# Nanobody edits at a strand-centered site on methyltransferase H

A phenylalanine on a β-strand, flanked by an aspartate and a leucine, marked the site examined on ribosomal RNA large subunit methyltransferase H from Bacillota. The binder was a 123-residue nanobody. All structures and outcomes were computed from models of the interface, and none was measured.

Target sequence: MHINILAVGKLKEKYWTESQNEYLKRLRAYAKCEVKEVVDERFAPSVMSREIEQVKNREGKRLQSLIDETSYLIALDCRGKMLESEEFAGMLKNLALTGKSNVSFIIGGSLGLSGELLSRADFLLSFSRFTFPHQLMRVILLEQIFRSFKIIKNEPYHR

Starting nanobody: EVQVVESGGGLVQPGGSLRLSCAASGFTFNPEYAQMAWYRQAPGNQHERVAIIYPEDVTAYPDSVKGRFTISRDNAKNTGYLQMNSLKSEDTAVYYCARIGGFNPADRVEKYWGQGTQVTVSS

Folding the sequences together gives this model.
């Protein structure tokens, strides 16, 4: 199974980077998992609604250039469907069983994903009604993917 | 048997409006995970997604139709809709409704399509 994580911006703290690297190391036993980053856009703290959409669109175009057209595309958005860990594991298992073994996750920058990019997603995923920093969302996603393989393989980890 | 039937197409002048309907029957899925999308195909082109409604009623549109098209659904009637306003000649296509099931093994991750409804925008 090939898993691509396409994210806007770099991880800015060592603790984010070390967490990402630890989960990528653990995932090597279960899947080909890659993280690809695009440059985020700068904007003023007082950014207006029109400029918000421009930032999202520019970041979205950069993400689009990395998307494999044959992949099953999952967008992370706070309005998306929340899943329990067993449901998320079931989703990944079902994608593999139906021949959709190339899966891409997209994570927007601090302003979120463009409407154009969201319109291309096959599924919209949310972790919580809470708002999280997008760098933490990447770490949470990696943890949940690892947890999903432990569930799929019926290995001790998930309670 | 799963059936998806689109309706509401027709001939309209530029600037006009149409409302498409998507009736579905004959399948069971968990409605908490169900999605619906509208696609269009002009002759010689691939299918283009023009609207999607995700679980939780989140909607998204490509730039080509944003602000002009509105997707909605009535789960009680198992029916979806596409309101198309300010129609342009480039909107001429066959429009298809896709009903997308859940992700658990019983529902499978598959799309169910209708035969489409023709929309023609011409003066």
């Amino acid at each position: 199974m090939h898993i691509n994580i396409l994210a806007v911006g770099k991880l800015k703290e060592k603790y984010w980077t070390e967490s990402q690297n630890e989960y990528l190391k653990r995932l090597r036993a279960y899947a080909k998992c890659e993280v690809k980053e695009v440059v985020d856009e700068r904007f003023a703290p007082s950014v207006m609604s029109r400029e918000i959409e421009q930032v999202k669109n520019r970041e979205g175009k950069r993400l689009q250039s990395l998307i494999d057209e044959t992949s099953y595309l999952i967008a992370l958005d706070c309005r998306g469907k929340m899943l329990e860990s067993e449901e998320f594991a079931g989703m990944l298992k079902n994608l593999a069983l139906t021949g959709k073994s190339n899966v891409s996750f997209i994570i927007g920058g601090s302003l979120g994903l463009s409407g154009e990019l969201l319109s291309r997603a096959d599924f919209l995923l949310s972790f919580s009604r809470f708002t999280f920093p997008h760098q933490l969302m990447r770490v949470i996603l990696l943890e949940q993917i690892f947890r999903s393989f432990k569930i799929i393989k019926n290995e001790p980890y998930h309670r | 048997e799963v059936q998806v039937v689109e309706s509401g197409g027709g001939l309209v002048q530029p600037g006009g409006s149409l409302r498409l309907s998507c009736a579905a029957s004959g399948f069971t899925f968990n409605p908490e995970y169900a999605q619906m999308a509208w696609y269009r195909q002009a002759p010689g082109n691939q299918h283009e997604r023009v609207a999607i409604i995700y679980p939780e009623d989140v909607t998204a549109y490509p730039d080509s139709v944003k602000g002009r098209f509105t997707i909605s659904r009535d789960n009680a009637k198992n029916t979806g809709y596409l309101q198309m306003n300010s129609l342009k000649s480039e909107d001429t296509a066959v429009y298809y409704c896709a009903r997308i099931g859940g992700f658990n093994p019983a529902d499978r991750v598959e799309k169910y399509w209708g035969q489409g409804t023709q929309v023609t925008v011409s003066s």

Numbering runs sequentially along each chain, not by an antibody scheme. Initially, the binder's CDR2 loop lay against target residues L118 to L124, CDR3 reached the phenylalanine, F123, and CDR1 and CDR2 both met target K81. Each variant was built on the template, the best design up to that point.

## Y54V and V109Q

The Y54V and V109Q variant underperformed the template by a wide margin in silico. In CDR2, Y54 had rested against target A121, F123 and L124 and hydrogen-bonded to the backbone of L118 and A121, while V109 in CDR3 only grazed the target. The variant could not be placed reliably, plausibly because valine lacks tyrosine's reach and flat face.

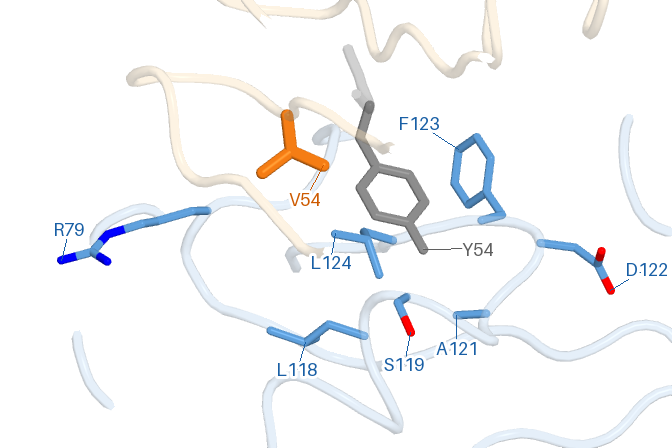
Y54V beside target L118, A121, F123 and L124, with the old side chain gray, the new one orange and target residues blue. Throughout, dashed lines are the polar contacts of just the one model drawn; the text goes by what most predictions agree on, which may be fewer bonds.

## Y33E and V109H

Y33E with V109H underperformed in silico. Y33 in CDR1 had leaned on target K81 and hydrogen-bonded to E87. No dependable pose emerged, but a glutamate near target E87 may have been repelled.

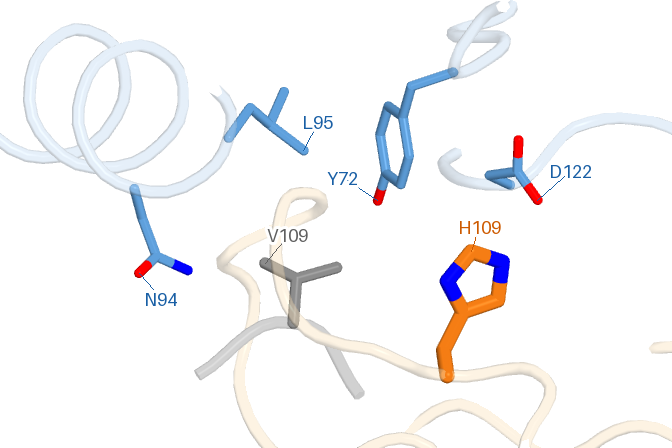
V109H, overlaid on the template's pose, near target Y72, N94 and L95.

## P55W and F103V

Combining P55W and F103V left computed performance about level. Tryptophan kept proline's CDR2 contact with target K81. In CDR3, valine preserved a backbone hydrogen bond to target N94 but gave up packing against L83, E87, M91 and F123, and binder V58 lost target L124. The contacts did not explain why these losses cost so little. Neither edit was kept.

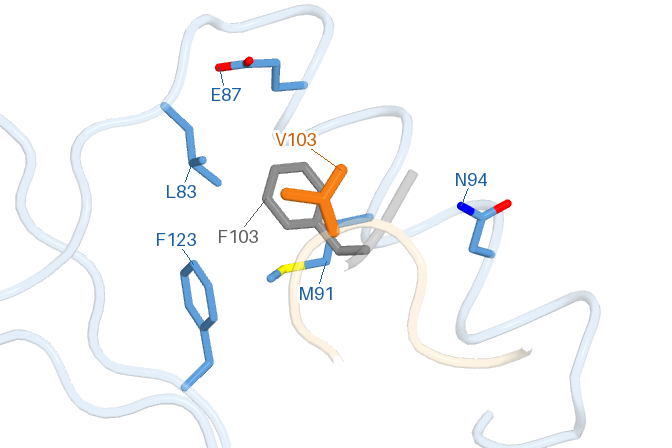
F103V among target L83, E87, M91, N94 and F123.

## Y54M and P55Q

With Y54M and P55Q, the design greatly underperformed in silico. These CDR2 neighbors had touched the target's F123 strand and K81, respectively, and their new placement was uncertain. Methionine is hydrophobic but flexible, and perhaps substituted poorly for a rigid ring.

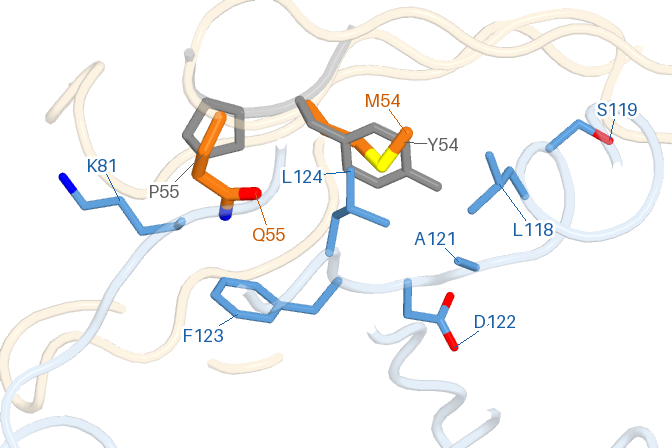
Y54M and P55Q near target K81, A121, F123 and L124.

## Y54L and E56D

Y54L plus E56D also underperformed heavily in silico. E56 in CDR2 had formed salt bridges with target K81 and R129. Aspartate offers the same charge with less reach, and leucine removed the ring at position 54. Either edit could explain why the model found no convincing arrangement.

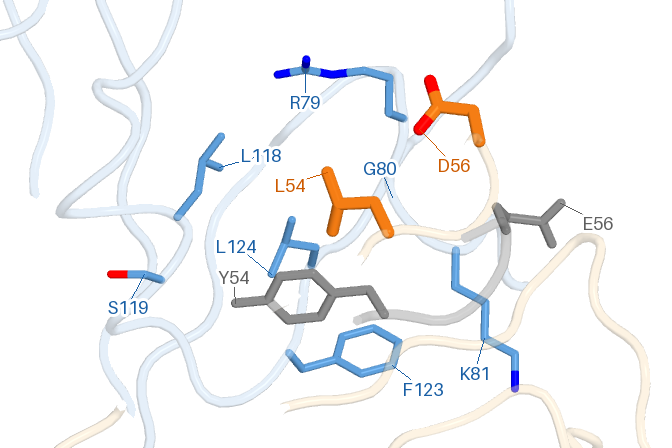
Y54L and E56D beside target R79, K81, F123 and L124.

## P55M and V109Y

The variant carrying P55M and V109Y outperformed the template in silico. Methionine retained the contact with target K81 and extended to F123, a suitable partner for its long, nonpolar side chain. V109 had brushed target N94, L95 and K100, whereas Y109 made no lasting contact, and binder Y33 lost its hydrogen bond to target E87. The added packing offered a plausible explanation, though neither edit was tested alone. Both entered the template.

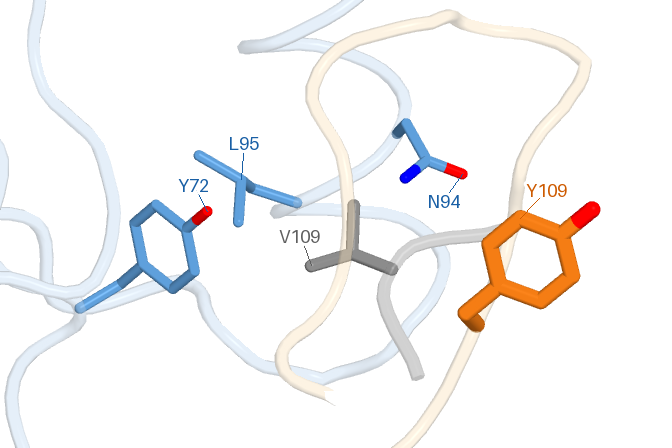
V109Y near target Y72, N94 and L95.

## V58P and P105V

In silico, V58P with P105V fell far below the new template. Position 58 in CDR2 still met target R79 and L124, while position 105 in CDR3 traded target G90 for N94. These contacts did not account for the drop, although adding one proline and removing another could have altered both loops' preferred shapes.

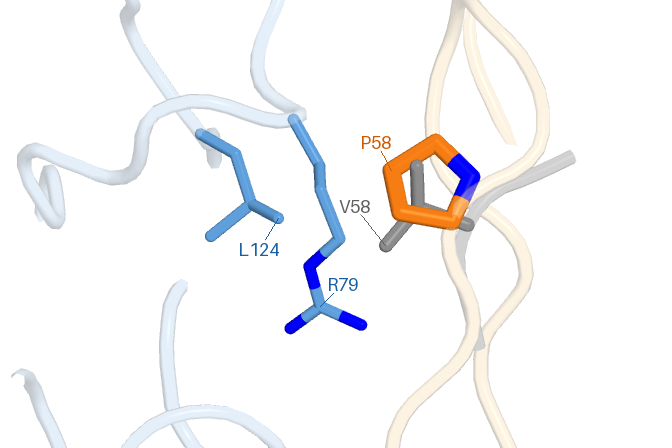
V58P against target R79 and L124.

## G101F and G102Y

The CDR3 edits G101F and G102Y underperformed in silico. Position 102, previously just touching target Y72, gained packing against F123. However, position 101 lost its backbone hydrogen bond to target Y72, and binder F103 lost target L83, M91 and F123. The glycines may have allowed a loop shape that bulky rings disrupted.

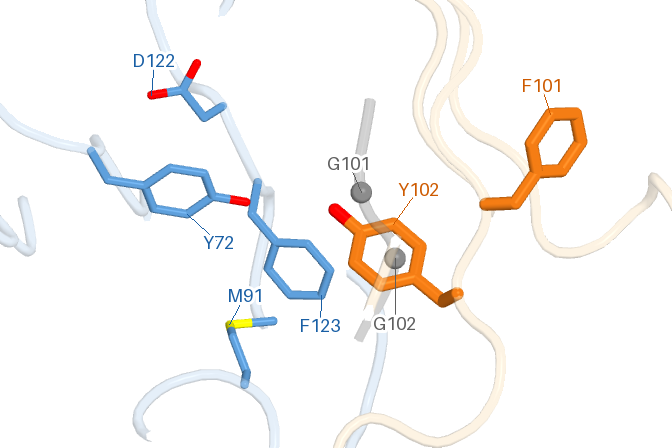
G101F and G102Y near target Y72, M91 and F123, with the template overlaid on the new pose.

## Q35N and I52Q

Q35N paired with I52Q underperformed severely in silico. Q35 in CDR1 had hydrogen-bonded to the backbone of target D122, and I52 in CDR2 had sat against target S119. The variant's pose was unresolved. Asparagine may have been too short for that bond, or glutamine too polar for that packing.

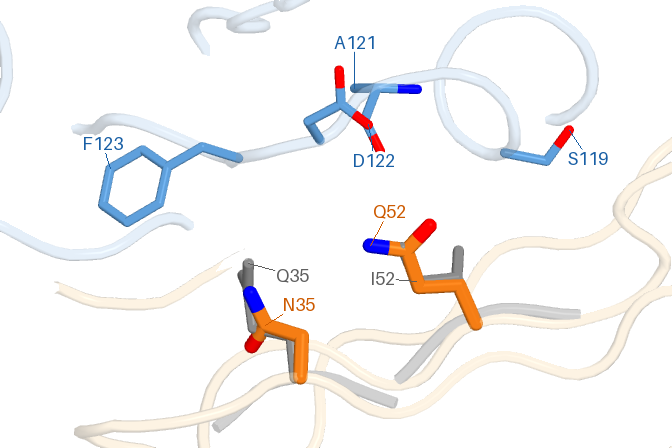
Q35N and I52Q, overlaid on the template's pose, near target S119, D122 and F123.

## Y61L and F103R

The template outperformed the Y61L and F103R variant in silico. Position 61 in CDR2 skimmed target G115 and S119 both before and after. F103 had nestled against target K81, L83, M91 and F123, but arginine found no stable partner, consistent with a positive charge being ill suited to a hydrophobic patch beside a lysine.

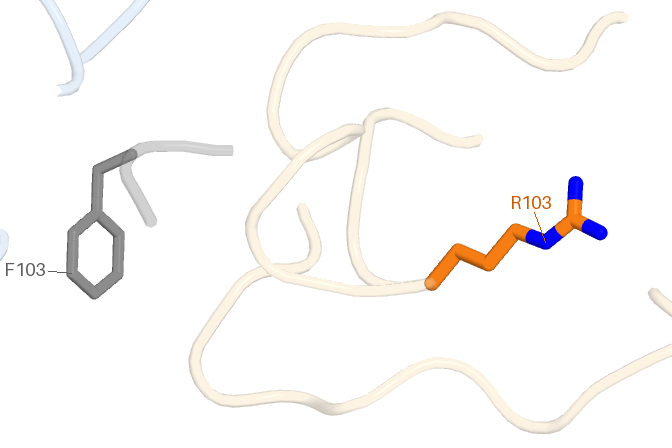
F103R, with the template overlaid on the new pose and no target residue close enough to draw.

## Y54V and I100L

Together, Y54V and I100L underperformed by a large margin in silico. I100 in CDR3 had lain against target D122, and no trustworthy pose showed whether leucine could do likewise. The result matched earlier losses of the ring at position 54, leaving the effect of I100L unknown.

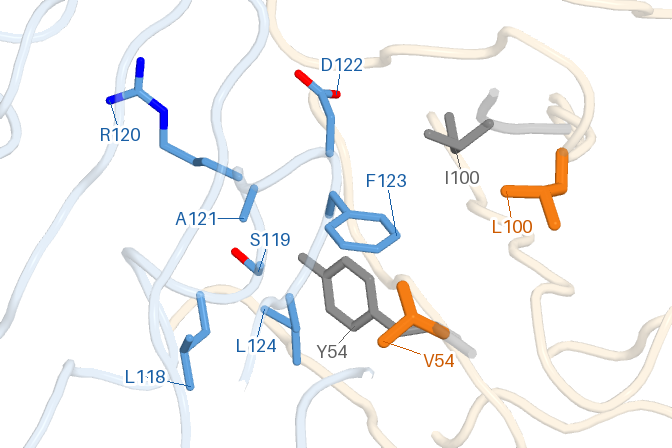
Y54V and I100L, overlaid on the template's pose, along target L118 to L124.

## Y61D and F103I

Y61D and F103I strongly underperformed in silico, and the complex could not be modelled with confidence. Aspartate may have put a negative charge near target E116, which binder Y61 had lightly touched. Isoleucine might also have fitted the target's L83 and F123 patch poorly, though the similarly branched valine had been tolerated alongside P55W.

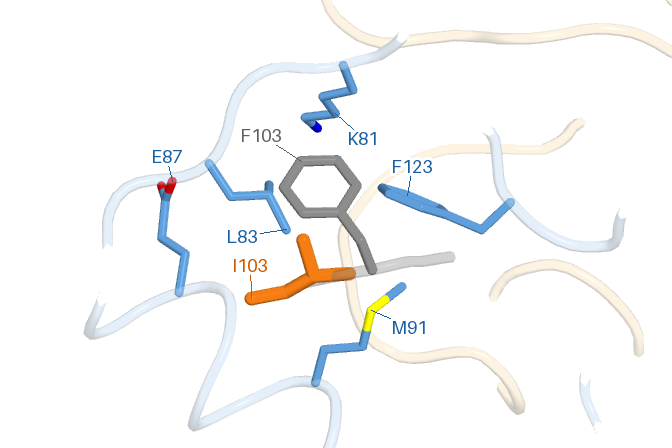
F103I among target K81, L83, M91 and F123.

## V58W and R108D

A design bearing V58W and R108D greatly underperformed in silico. Binder V58 had fitted against target R79 and L124, and R108 in CDR3 against target T98. Without a reliable pose, crowding by tryptophan and the charge reversal both remained possible causes.

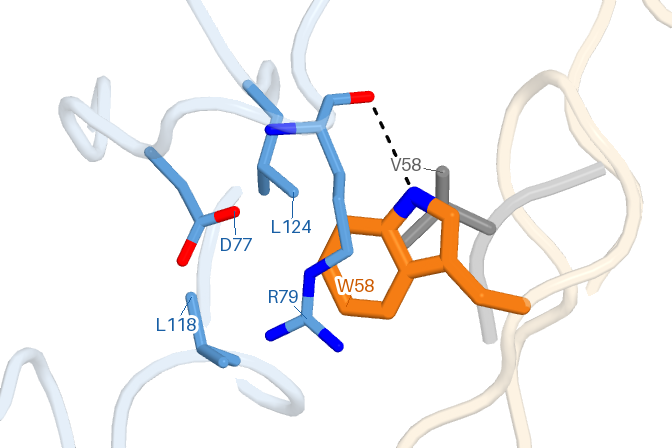
V58W beside target D77, R79, L118 and L124.

## Y54V and F103H

Y54V with F103H underperformed sharply in silico and gave no settled pose. Both original rings had contacted target F123, so shrinking one and making the other more polar probably eroded the packing around it.

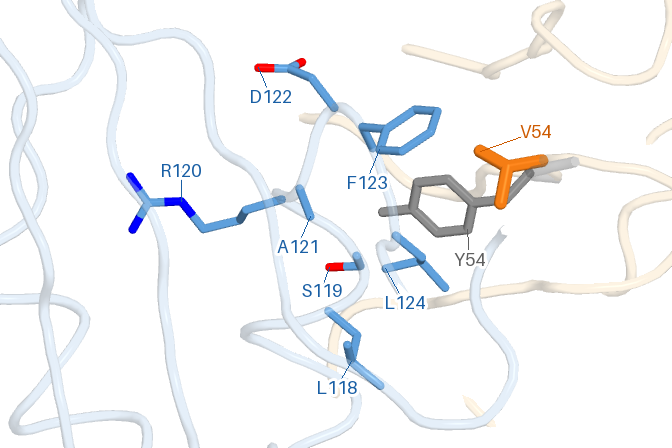
Y54V, overlaid on the template's pose, along target L118 to L124.

## E56G and F103P

The E56G and F103P pair underperformed in silico. Glycine removed the salt bridge to target K81, while proline kept target M91 and F123 but lost K81 and L83. Binder framework residue R49 also lost its hydrogen bond to the backbone of target R120. Any of these losses could have contributed.

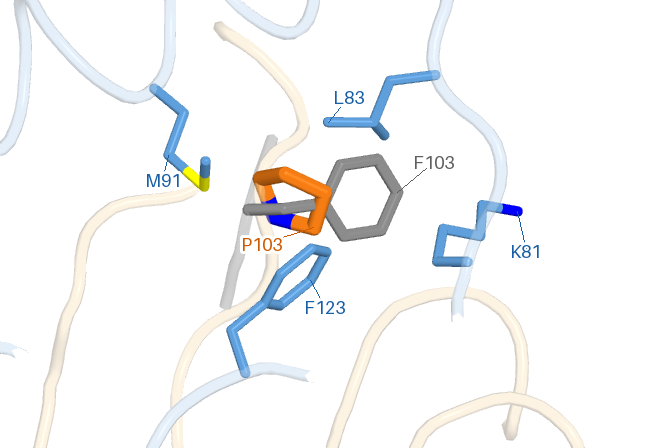
F103P near target K81, L83, M91 and F123.

## I100K and P105S

In CDR3, I100K and P105S underperformed by a wide margin in silico. The original residues had contacted target D122 and G90, respectively. Although lysine could in principle pair with that aspartate, no credible pose resulted. Lost nonpolar packing or a looser loop may have been responsible.

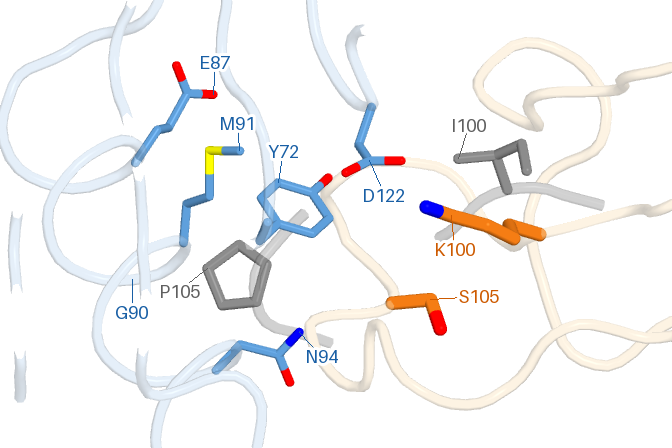
I100K and P105S, overlaid on the template's pose, near target G90, M91, N94 and D122.

## Y54F and F103L

Y54F combined with F103L outperformed the template in silico. F54 kept the packing against target A121, F123 and L124 without tyrosine's hydrogen bonds, suggesting that the ring mattered more than the hydroxyl. L103 held target L83 and F123 while releasing K81 and M91, and binder P105 gained target L95. The edits' separate effects were unresolved, and both were kept.

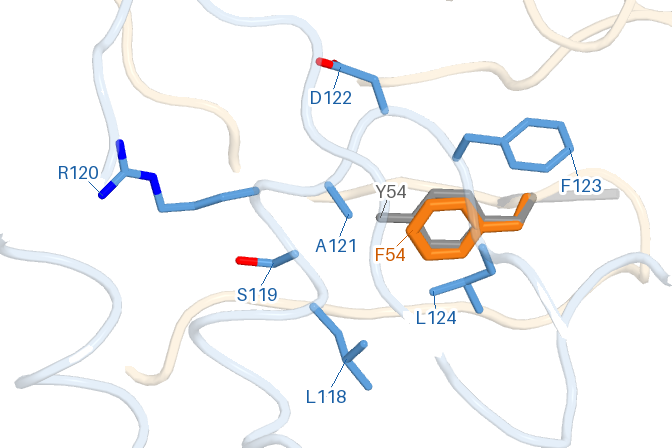
Y54F beside target L118, A121, F123 and L124.

## Y54F, P55M, F103L and V109Y together

The best design carried these four edits and far outperformed the starting nanobody in silico. Its interface was predicted with moderate confidence.

Final nanobody: EVQVVESGGGLVQPGGSLRLSCAASGFTFNPEYAQMAWYRQAPGNQHERVAIIFMEDVTAYPDSVKGRFTISRDNAKNTGYLQMNSLKSEDTAVYYCARIGGLNPADRYEKYWGQGTQVTVSS

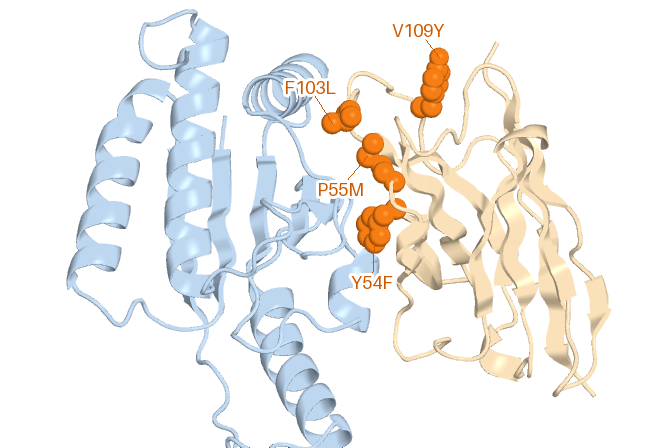
The final complex, with the target pale blue, the binder pale orange and the side chains changed by Y54F, P55M, F103L and V109Y as orange spheres.

## What the predictions favored

Because edits came in pairs, preferences at single positions remained inferences. The predictions favored a hydrophobic cluster around target F123: an aromatic ring at binder position 54, methionine at 55 and a nonpolar residue such as leucine at 103, where a ring was not required.

Polar contacts framed this cluster. Binder E56 paired with target K81, binder R49 paired with target D122, and binder Q35, R49 and G101 supplied hydrogen bonds. Compact nonpolar side chains at binder I52, V58, A60, I100 and P105 completed the packing.

The predictions most consistently disfavored variants lacking the ring at binder position 54. They also argued against arginine at 103, bulky rings at 58, 101 or 102, adding proline at 58 or removing it at 105, shortening Q35 or E56, and introducing acidic residues near target E87 or E116.